# Substitutions in a minibinder against a DUF35 domain-containing protein

A tryptophan sat on one strand of the target site, followed by a cysteine, a glycine, a methionine and a serine. The target was a DUF35 domain-containing protein from Mycobacteriales, and the binder was an 88-residue minibinder. Nothing was measured in a laboratory: every structure and outcome here was computed.

Target sequence: MNPPFDPTVLRIEGETVVLRGSECIGCTALLFPARAVCARCGEQTRDCLLPTTGVVRTWCGMSIPLPGVASPANIARVELAPSLIVQGVLDGEADIGDRVVLVPTLIAAGQEAYTGYGFTRSDHE

Starting binder: QQQQQQQQQKEILKKLIIEIAKKNGYEISEDSKMTIEFKENGTLEFSFKDDPDLTLTHHTENEEDALEELIEFLKNLKIYELKFLFFQ

Predicted starting complex, target first:
């Protein structure tokens, strides 16, 4: 599998990926990307790995070209935990309310290739 | 007053979409007419008269705040686009 596009954002685990984020020590909010200070309450945070499944809350279909991503693309906002919304490319079809799982994606940059993240529908999970 | 807020939101959206397209090599005239179509399933469809192949759909259950929600989506997408391609 290609290297992560940013190893501070995601970690490759076998054939899957997991996102790196933060957990507030005060209010326990989960944050992505990782932050030293909680945006909700101002307390310190600690590094953590985020949940890998969630529910699609909104999504956009885009024929507007995006660098390194095949066009057209669908991009979803997925709730991985209460108040933790993460944007990512949809791999395949999914709609509002569907459960999705985090998956690796290909990011092409000239002759370089990197591993990013996206979401795909999980019918049984 | 609500129409003025929606018109301002539409202008913000148009600028965001044009800016994203321009950064990716597609020029859309600022004078091009952006059309918003509300579909029966609650989906919003955006298109440009002078660039009909450049479209965007927004799927949400929150129709009252759909424009504001999409503005936030596009602002976050622009940041993540740089991060995804970061190295670009």
């Amino acid at each position: 599998m290609n290297p992560p596009f940013d190893p501070t954002v995601l970690r490759i685990e076998g054939e899957t990926v997991v996102l790196r984020g933060s957990e507030c020590i005060g209010c326990t909010a989960l944050l992505f990307p990782a932050r030293a200070v909680c945006a909700r309450c101002g307390e310190q945070t600690r590094d953590c790995l985020l949940p890998t499944t969630g529910v699609v809350r909104t999504w956009c279909g885009m024929s507007i070209p995006l660098p390194g991503v095949a066009s057209p693309a669908n991009i979803a906002r997925v709730e991985l935990a209460p108040s933790l919304i993460v944007q990512g490319v949809l791999d395949g079809e999914a709609d509002i309310g569907d459960r999705v799982v985090l998956v690796p994606t290909l990011i092409a940059a000239g002759q370089e290739a990197y591993t990013g993240y996206g979401f795909t529908r999980s019918d049984h999970e | 007053q609500q129409q003025q807020q929606q018109q301002q939101q539409k202008e913000i959206l148009k600028k965001l979409i044009i800016e994203i397209a321009k950064k990716n090599g597609y020029e859309i005239s600022e004078d091009s007419k952006m059309t918003i179509e509300f579909k029966e399933n609650g989906t919003l469809e955006f298109s440009f008269k002078d660039d009909p192949d450049l479209t965007l759909t927004h799927h949400t259950e929150n129709e009252e705040d759909a424009l504001e929600e999409l503005i936030e989506f596009l602002k976050n997408l622009k940041i993540y686009e740089l991060k995804f391609l970061f190295f670009q």

In the starting model, the binder's third strand lay alongside that target strand, with binder H59, T57 and T55 making backbone hydrogen bonds to target W59, G61 and S63. Binder F73, on the second helix, rested against target C60, I75, R77 and Q87, while the binder's tail reached target F5, P67 and I107.

Every substitution was made in the binder, and each mutant was compared with the parent sequence, meaning the best design up to that point.

## L to A at position 85

Applied to this binder, L to A at position 85 was predicted to be neutral for binding, so the parent sequence stayed. The tail leucine had rested on target P67, whereas the short alanine found no lasting partner. Binder N24 also left target L66. Neither contact appeared essential.

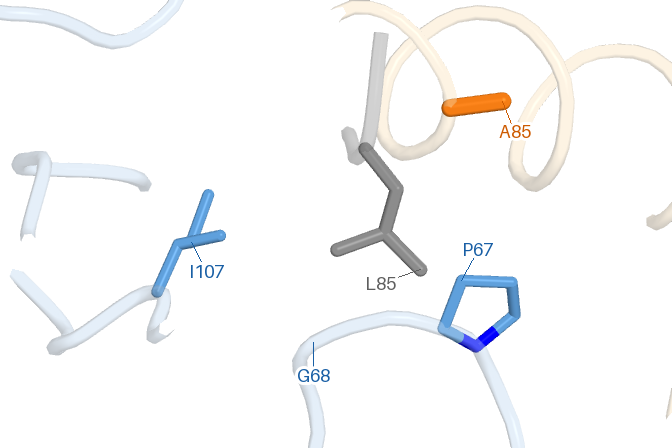
L to A at position 85 near target P67, G68 and I107, with the old side chain gray, the new one orange and target residues blue. Here and below, any dashes link polar atoms that lie close in one sampled model; a bond that most other predictions lack is treated as absent in the text.

## L to F at position 54

The mutant with L to F at position 54 was predicted to bind better and became the parent sequence. Both side chains reached from the third strand to target I64, and binder D53 lost a hydrogen bond to target S63. The ring may have covered the greasy isoleucine more fully, although no new partner explained the gain.

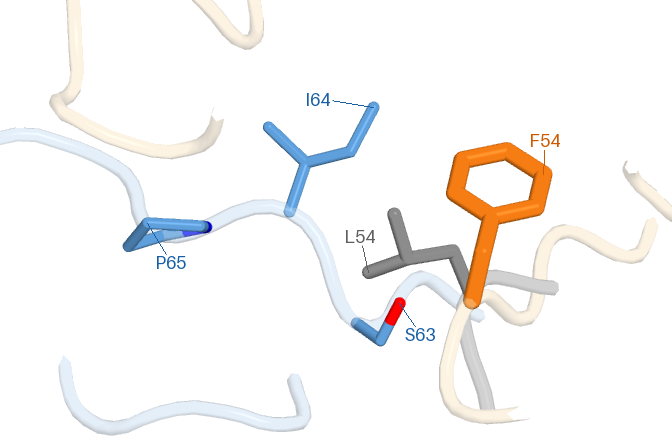
L to F at position 54 beside target S63, I64 and P65.

## K to M at position 83, F to Y at position 87

Following these two tail substitutions, predicted binding was reduced, and both were dropped. Binder K83 had only grazed target D6 and V9, and methionine merely brushed target F5. Binder F87 had rested on target F5 and D6, but tyrosine scarcely reached F5 and Y114. That looser contact may have contributed, though neither substitution was tested alone.

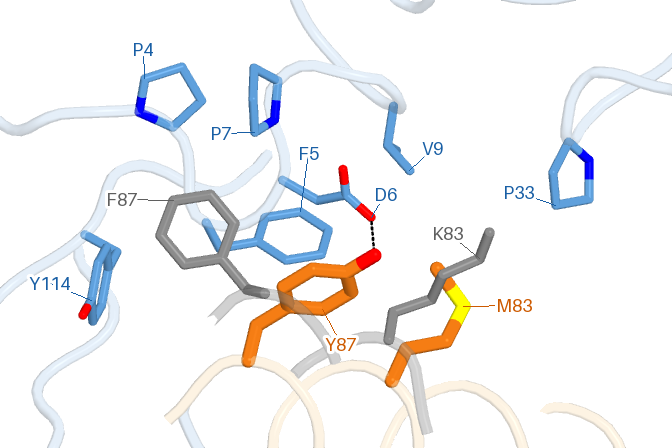
K to M at position 83 and F to Y at position 87 near target F5, D6, V9 and Y114.

## I to E at position 20, E to N at position 69, K to Y at position 83

These substitutions were predicted to be strongly detrimental and were discarded. The binder shifted, and its new Y83 met target F5, V69 and I107 and hydrogen-bonded to the backbone of target Y117. However, binder position 69 lost its contact with target T58, and first-helix position 20 now carried a charge near hydrophobic target I64. Those changes may have outweighed the tail's new contacts.

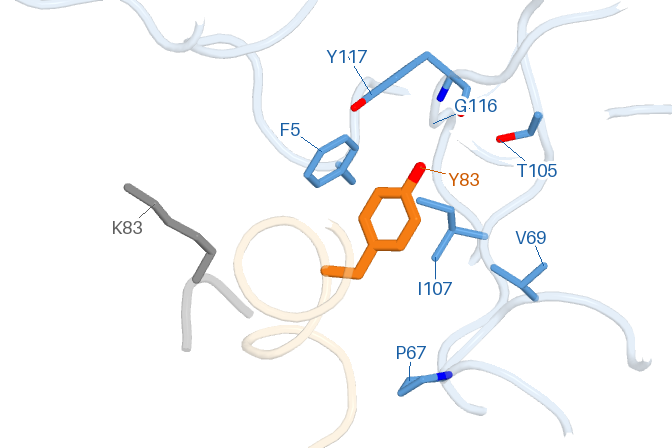
K to Y at position 83 among target F5, V69, I107 and Y117, with the old binder overlaid on the new pose.

## N to Q at position 76, L to M at position 77, F to W at position 87

Against the parent sequence, this mutant was predicted to bind worse and was set aside. As the binder moved, its second-helix position 77 traded target M62 and L66 for I75, and its W87 kept no stable contact where phenylalanine had met target F5 and D6. Binder position 76 stayed marginal, near target Q87. Lost hydrophobic contact was a plausible cause.

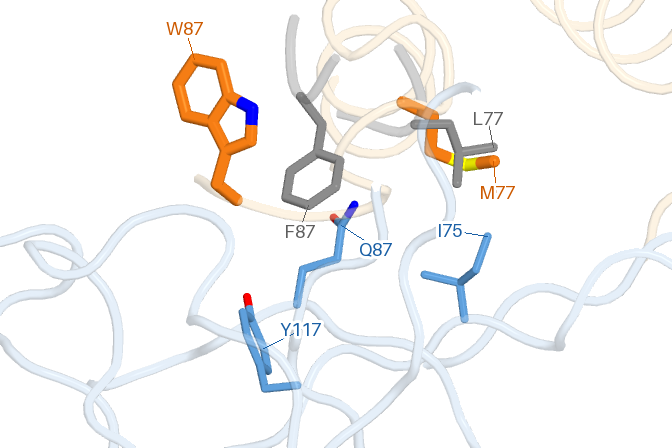
L to M at position 77 and F to W at position 87 with target I75, Q87 and Y117, the old binder overlaid on the new pose.

## I to M at position 20, D to S at position 53, H to Y at position 59

After these substitutions, predicted binding fell sharply, and the parent sequence stayed. Binder I20 and D53 had only skimmed target I64 and S63, whereas binder H59 had held target W59 through both backbone and side chain. That made position 59 a suspect, but the mutant could not be placed reliably enough to show what had changed.

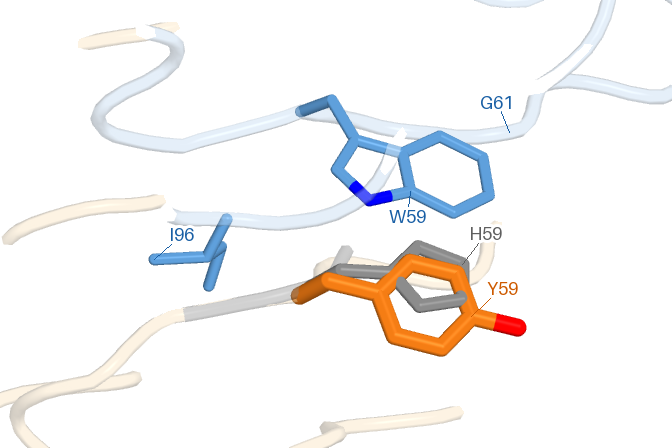
H to Y at position 59 with target W59, G61 and I96.

## T to S at position 60, F to I at position 73

This pair was predicted to be detrimental to binding and was not kept. Binder I73 retained target I75, R77 and Q87, adding a hydrogen bond to Q87, but lacked the ring's contact with target C60. Binder L56 and L70 reached that cysteine instead. Binder loop position 60 remained barely involved, so the contacts gave no clear explanation.

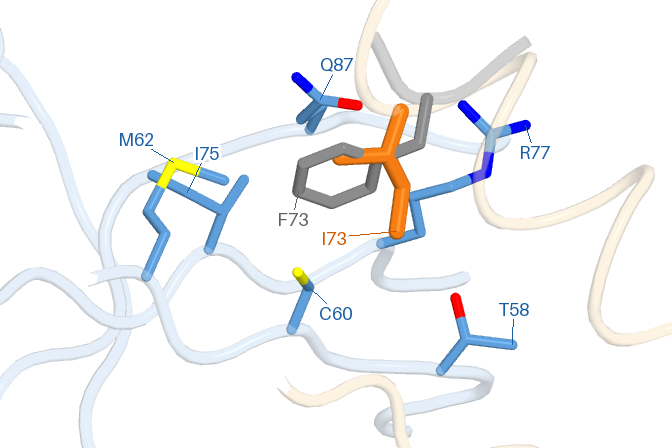
F to I at position 73 among target C60, M62, I75, R77 and Q87.

## E to L at position 61, K to E at position 83

Compared with the parent sequence, this mutant had weaker predicted binding and was dropped. Binder L61 lay against target I96, as glutamate had, while binder E83 lost the lysine's faint contacts in a shifted pose. Reversing a charge near acidic target D6 could have been unfavorable, but the pair left that unresolved.

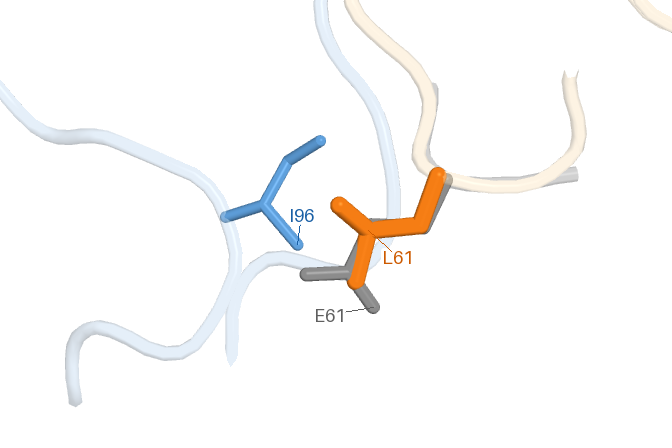
E to L at position 61 beside target I96.

## F to S at position 54, T to L at position 60, K to N at position 83

Following these substitutions, predicted binding was greatly reduced, and none was retained. Binder T60 and K83 had been peripheral, but binder F54 had covered target I64, a job poorly suited to small, polar serine. With no trustworthy placement of the mutant, that explanation remained an inference.

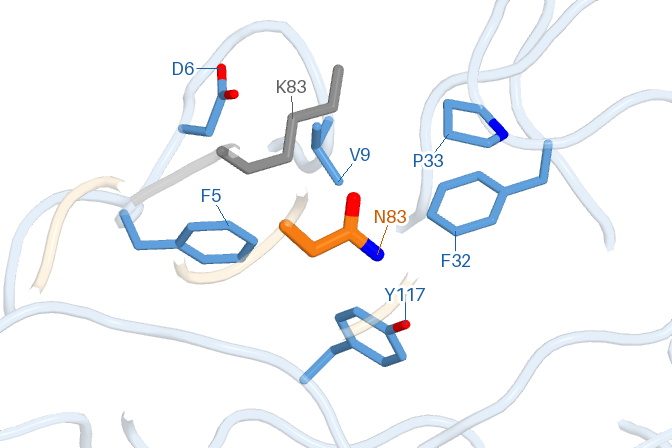
K to N at position 83 with target F5, D6, V9 and F32.

## T to V at position 55, F to L at position 84

Together, these substitutions were predicted to be beneficial, and the mutant became the parent sequence. Valine resembles threonine with a methyl in place of the hydroxyl, and its branched shape suits strands. Binder V55 kept the hydrogen bonds to target S63 and added side-chain contact with it.

Binder L84 gave up the phenylalanine's contacts with target F5, I107 and A109. In the shifted pose, binder A21 reached target I64 and binder I79 reached target I75. Either substitution could have produced the gain.

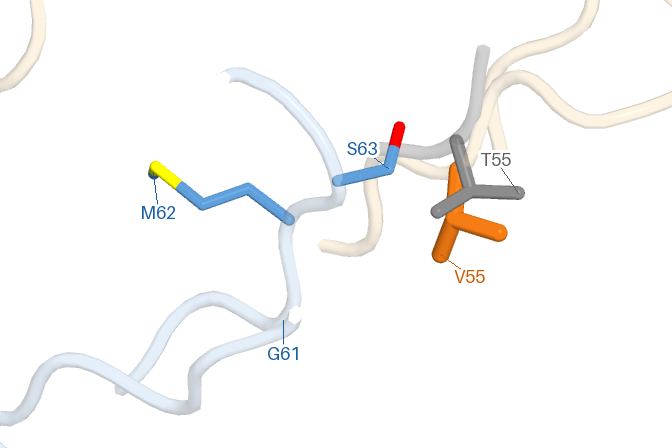
T to V at position 55 beside target G61, M62 and S63.

## Y to E at position 26, V to L at position 55

This mutant was predicted to bind far worse than the parent sequence and was discarded. Binder Y26, in a loop, had lain against target P65, which glutamate hardly reached. Binder L55 kept the backbone bonds to target S63 but lost valine's side-chain contact. Aromatic rings sit well against proline, and leucine favors strands less than valine, so both substitutions may have contributed.

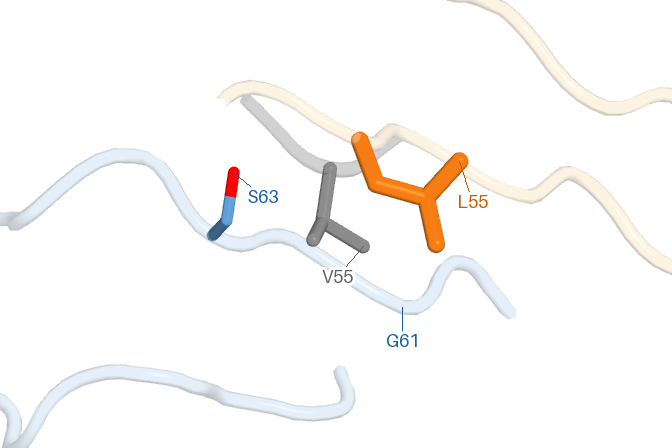
V to L at position 55 beside target G61 and S63.

## T to V at position 43, F to V at position 54, F to I at position 73

With these substitutions, predicted binding was enhanced, and all three entered the parent sequence. Binder position 43, on the second strand, had no lasting target contact before or after. Binder V54 only brushed target I64, but the pose shifted and binder Y26 took up that contact.

Binder I73 kept target I75 and R77 and hydrogen-bonded to target Q87, leaving target C60 and M62, while binder L56 gained C60. The same isoleucine had appeared in a losing mutant, so its effect may have depended on the accompanying substitutions.

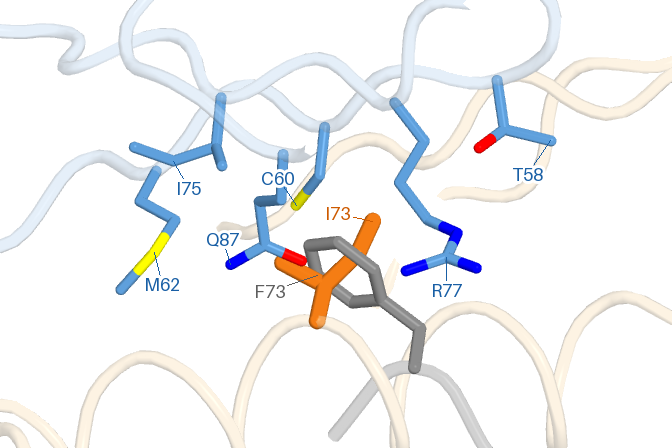
F to I at position 73 among target C60, M62, I75, R77 and Q87.

## T to Y at position 57, L to E at position 70, L to V at position 85

This combination was predicted to be highly detrimental and was dropped. Binder Y57 preserved the backbone pairing with target G61, and binder V85 lost the leucine's contact with target A73. On the second helix, binder L70 had rested on target C60, which glutamate barely reached; binder L56 left it too. A charge beside this largely nonpolar cysteine was a plausible cause.

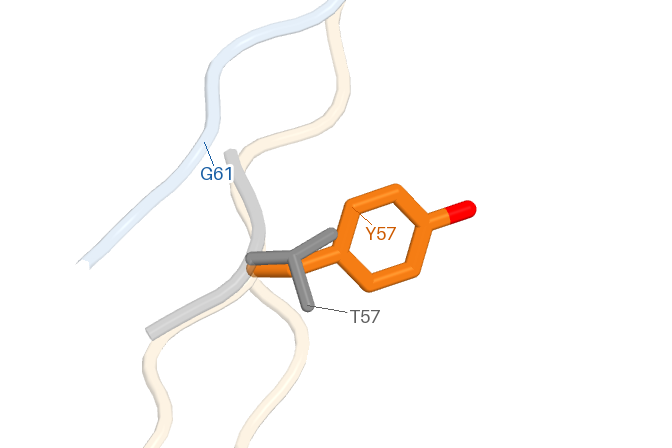
T to Y at position 57 beside target G61.

## L to Q at position 84

The mutant with L to Q at position 84 was predicted to be equivalent to the parent sequence, which stayed. Leucine had grazed target V89, whereas glutamine settled against V89 and T105. Extra tail contact apparently added little.

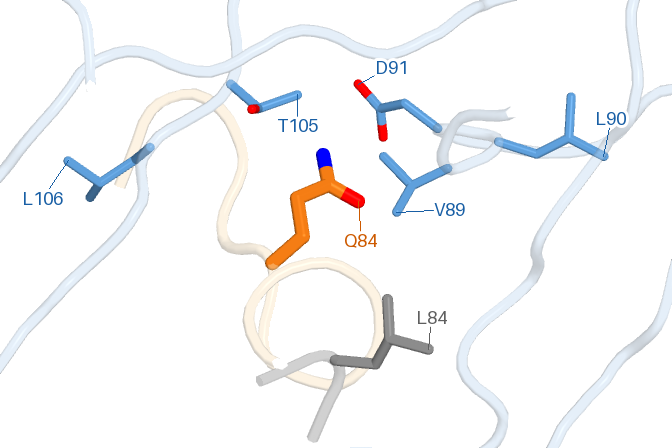
L to Q at position 84 near target V89 and T105, with the old binder overlaid on the new pose.

## L to N at position 70, L to H at position 85

Following this pair, predicted binding dropped steeply, and neither was kept. The binder shifted, its N70 scarcely met target C60, and its H85 lost target A73. Alanine had been tolerated at position 85 in an earlier parent sequence, whereas both polar replacements at position 70 accompanied large losses. This pointed toward L70, without isolating it.

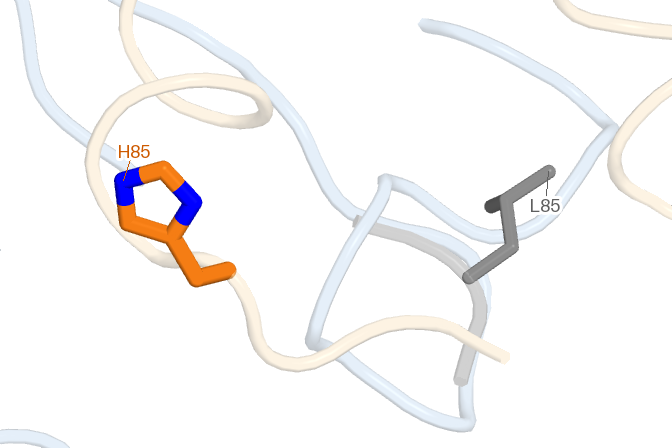
L to H at position 85, with the old binder overlaid on the new pose and no target residue close enough to draw.

## I to S at position 20, H to N at position 59, E to F at position 61

These substitutions were predicted to harm binding severely and were discarded. Binder N59 still touched target W59 but lost the backbone pairing and target I96. Binder F61 lost the glutamate's salt bridge to target R57 and its contact with I96, while binder S20 lost faint contacts with target M62 and I64. The end of the paired strand seemed to have loosened.

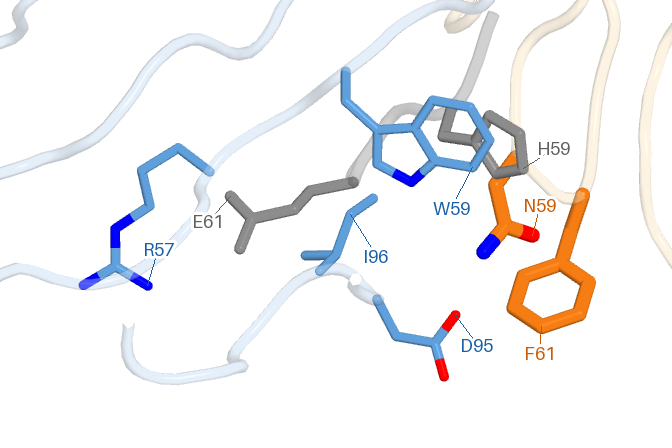
H to N at position 59 and E to F at position 61 near target R57, W59 and I96.

## D to N at position 53

Predicted binding with D to N at position 53 matched that of the parent sequence, which was retained. Both loop residues rested on target P65, although binder L74 lost target M62. The negative charge seemed dispensable beside an uncharged proline.

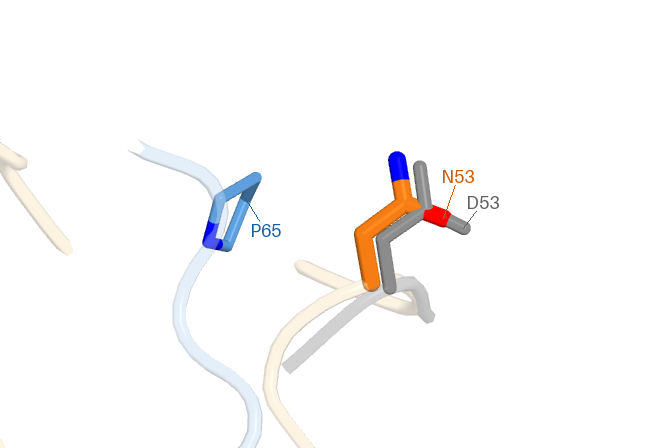
D to N at position 53 beside target P65.

## H to Q at position 58, E to K at position 72

After these substitutions, predicted binding was essentially unaltered, and the parent sequence stayed. Binder Q58 lost the histidine's hydrogen bond to the backbone of target W59, while binder K72 lay against target R77, which glutamate had only grazed. Binder E61 also lost its salt bridge to target R57. Both polar contacts were either dispensable or compensated.

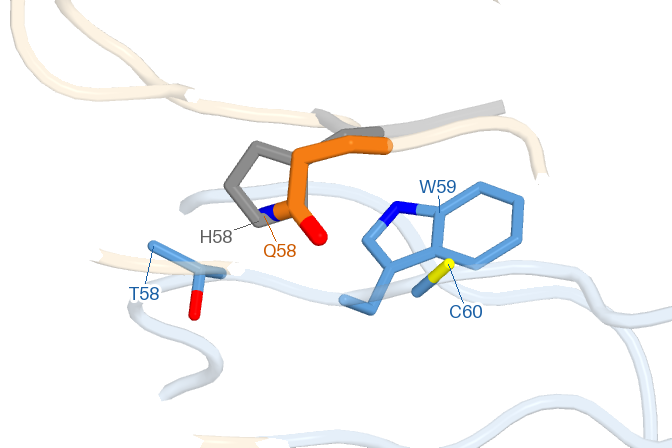
H to Q at position 58 beside target T58, W59 and C60.

## What this target wants from a binder

The best design differed from the start by T to V at position 43, L to V at position 54, T to V at position 55, F to I at position 73 and F to L at position 84. It was predicted to bind far better, through a confidently modelled interface.

Final binder: QQQQQQQQQKEILKKLIIEIAKKNGYEISEDSKMTIEFKENGVLEFSFKDDPDVVLTHHTENEEDALEELIEILKNLKIYELKLLFFQ

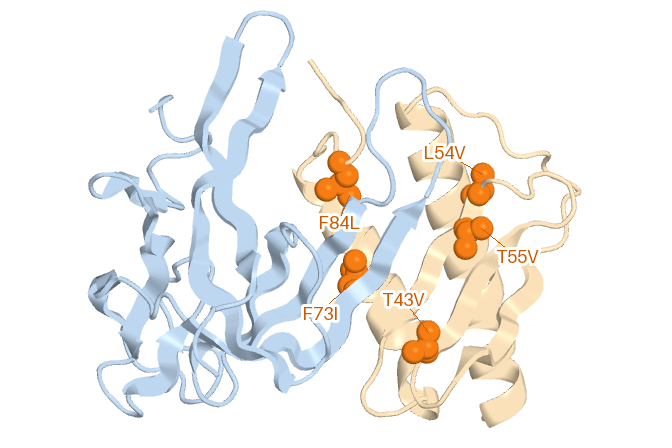
The whole final complex, with the target pale blue, the binder pale orange and side chains that differ from the start as orange spheres.

The predictions favored a paired strand, with binder V55, T57 and H59 hydrogen-bonded to the backbone of target S63, G61 and W59. They favored a branched, valine-sized side chain at position 55 and histidine at position 59.

Beside that strand, they favored hydrophobic cover: binder L56 and L70 on target C60, binder L74 and L77 on target M62, binder I73 on target I75, and binder A21 and Y26 on target I64, with the ring also on P65. Binder positions 54 and 73 accepted either an aromatic or a branched hydrophobic residue, depending on context. Binder positions 53, 58, 72 and 84 tolerated polar substitutions.

The predictions argued against polar residues at binder position 70, glutamate at 26, serine at 54, and replacing binder I20, H59 or K83. Each warning came from combined substitutions and so remained tentative. Extra tail contacts brought no evident benefit, and the predictions favored preserving the strand pairing and its hydrophobic surroundings first.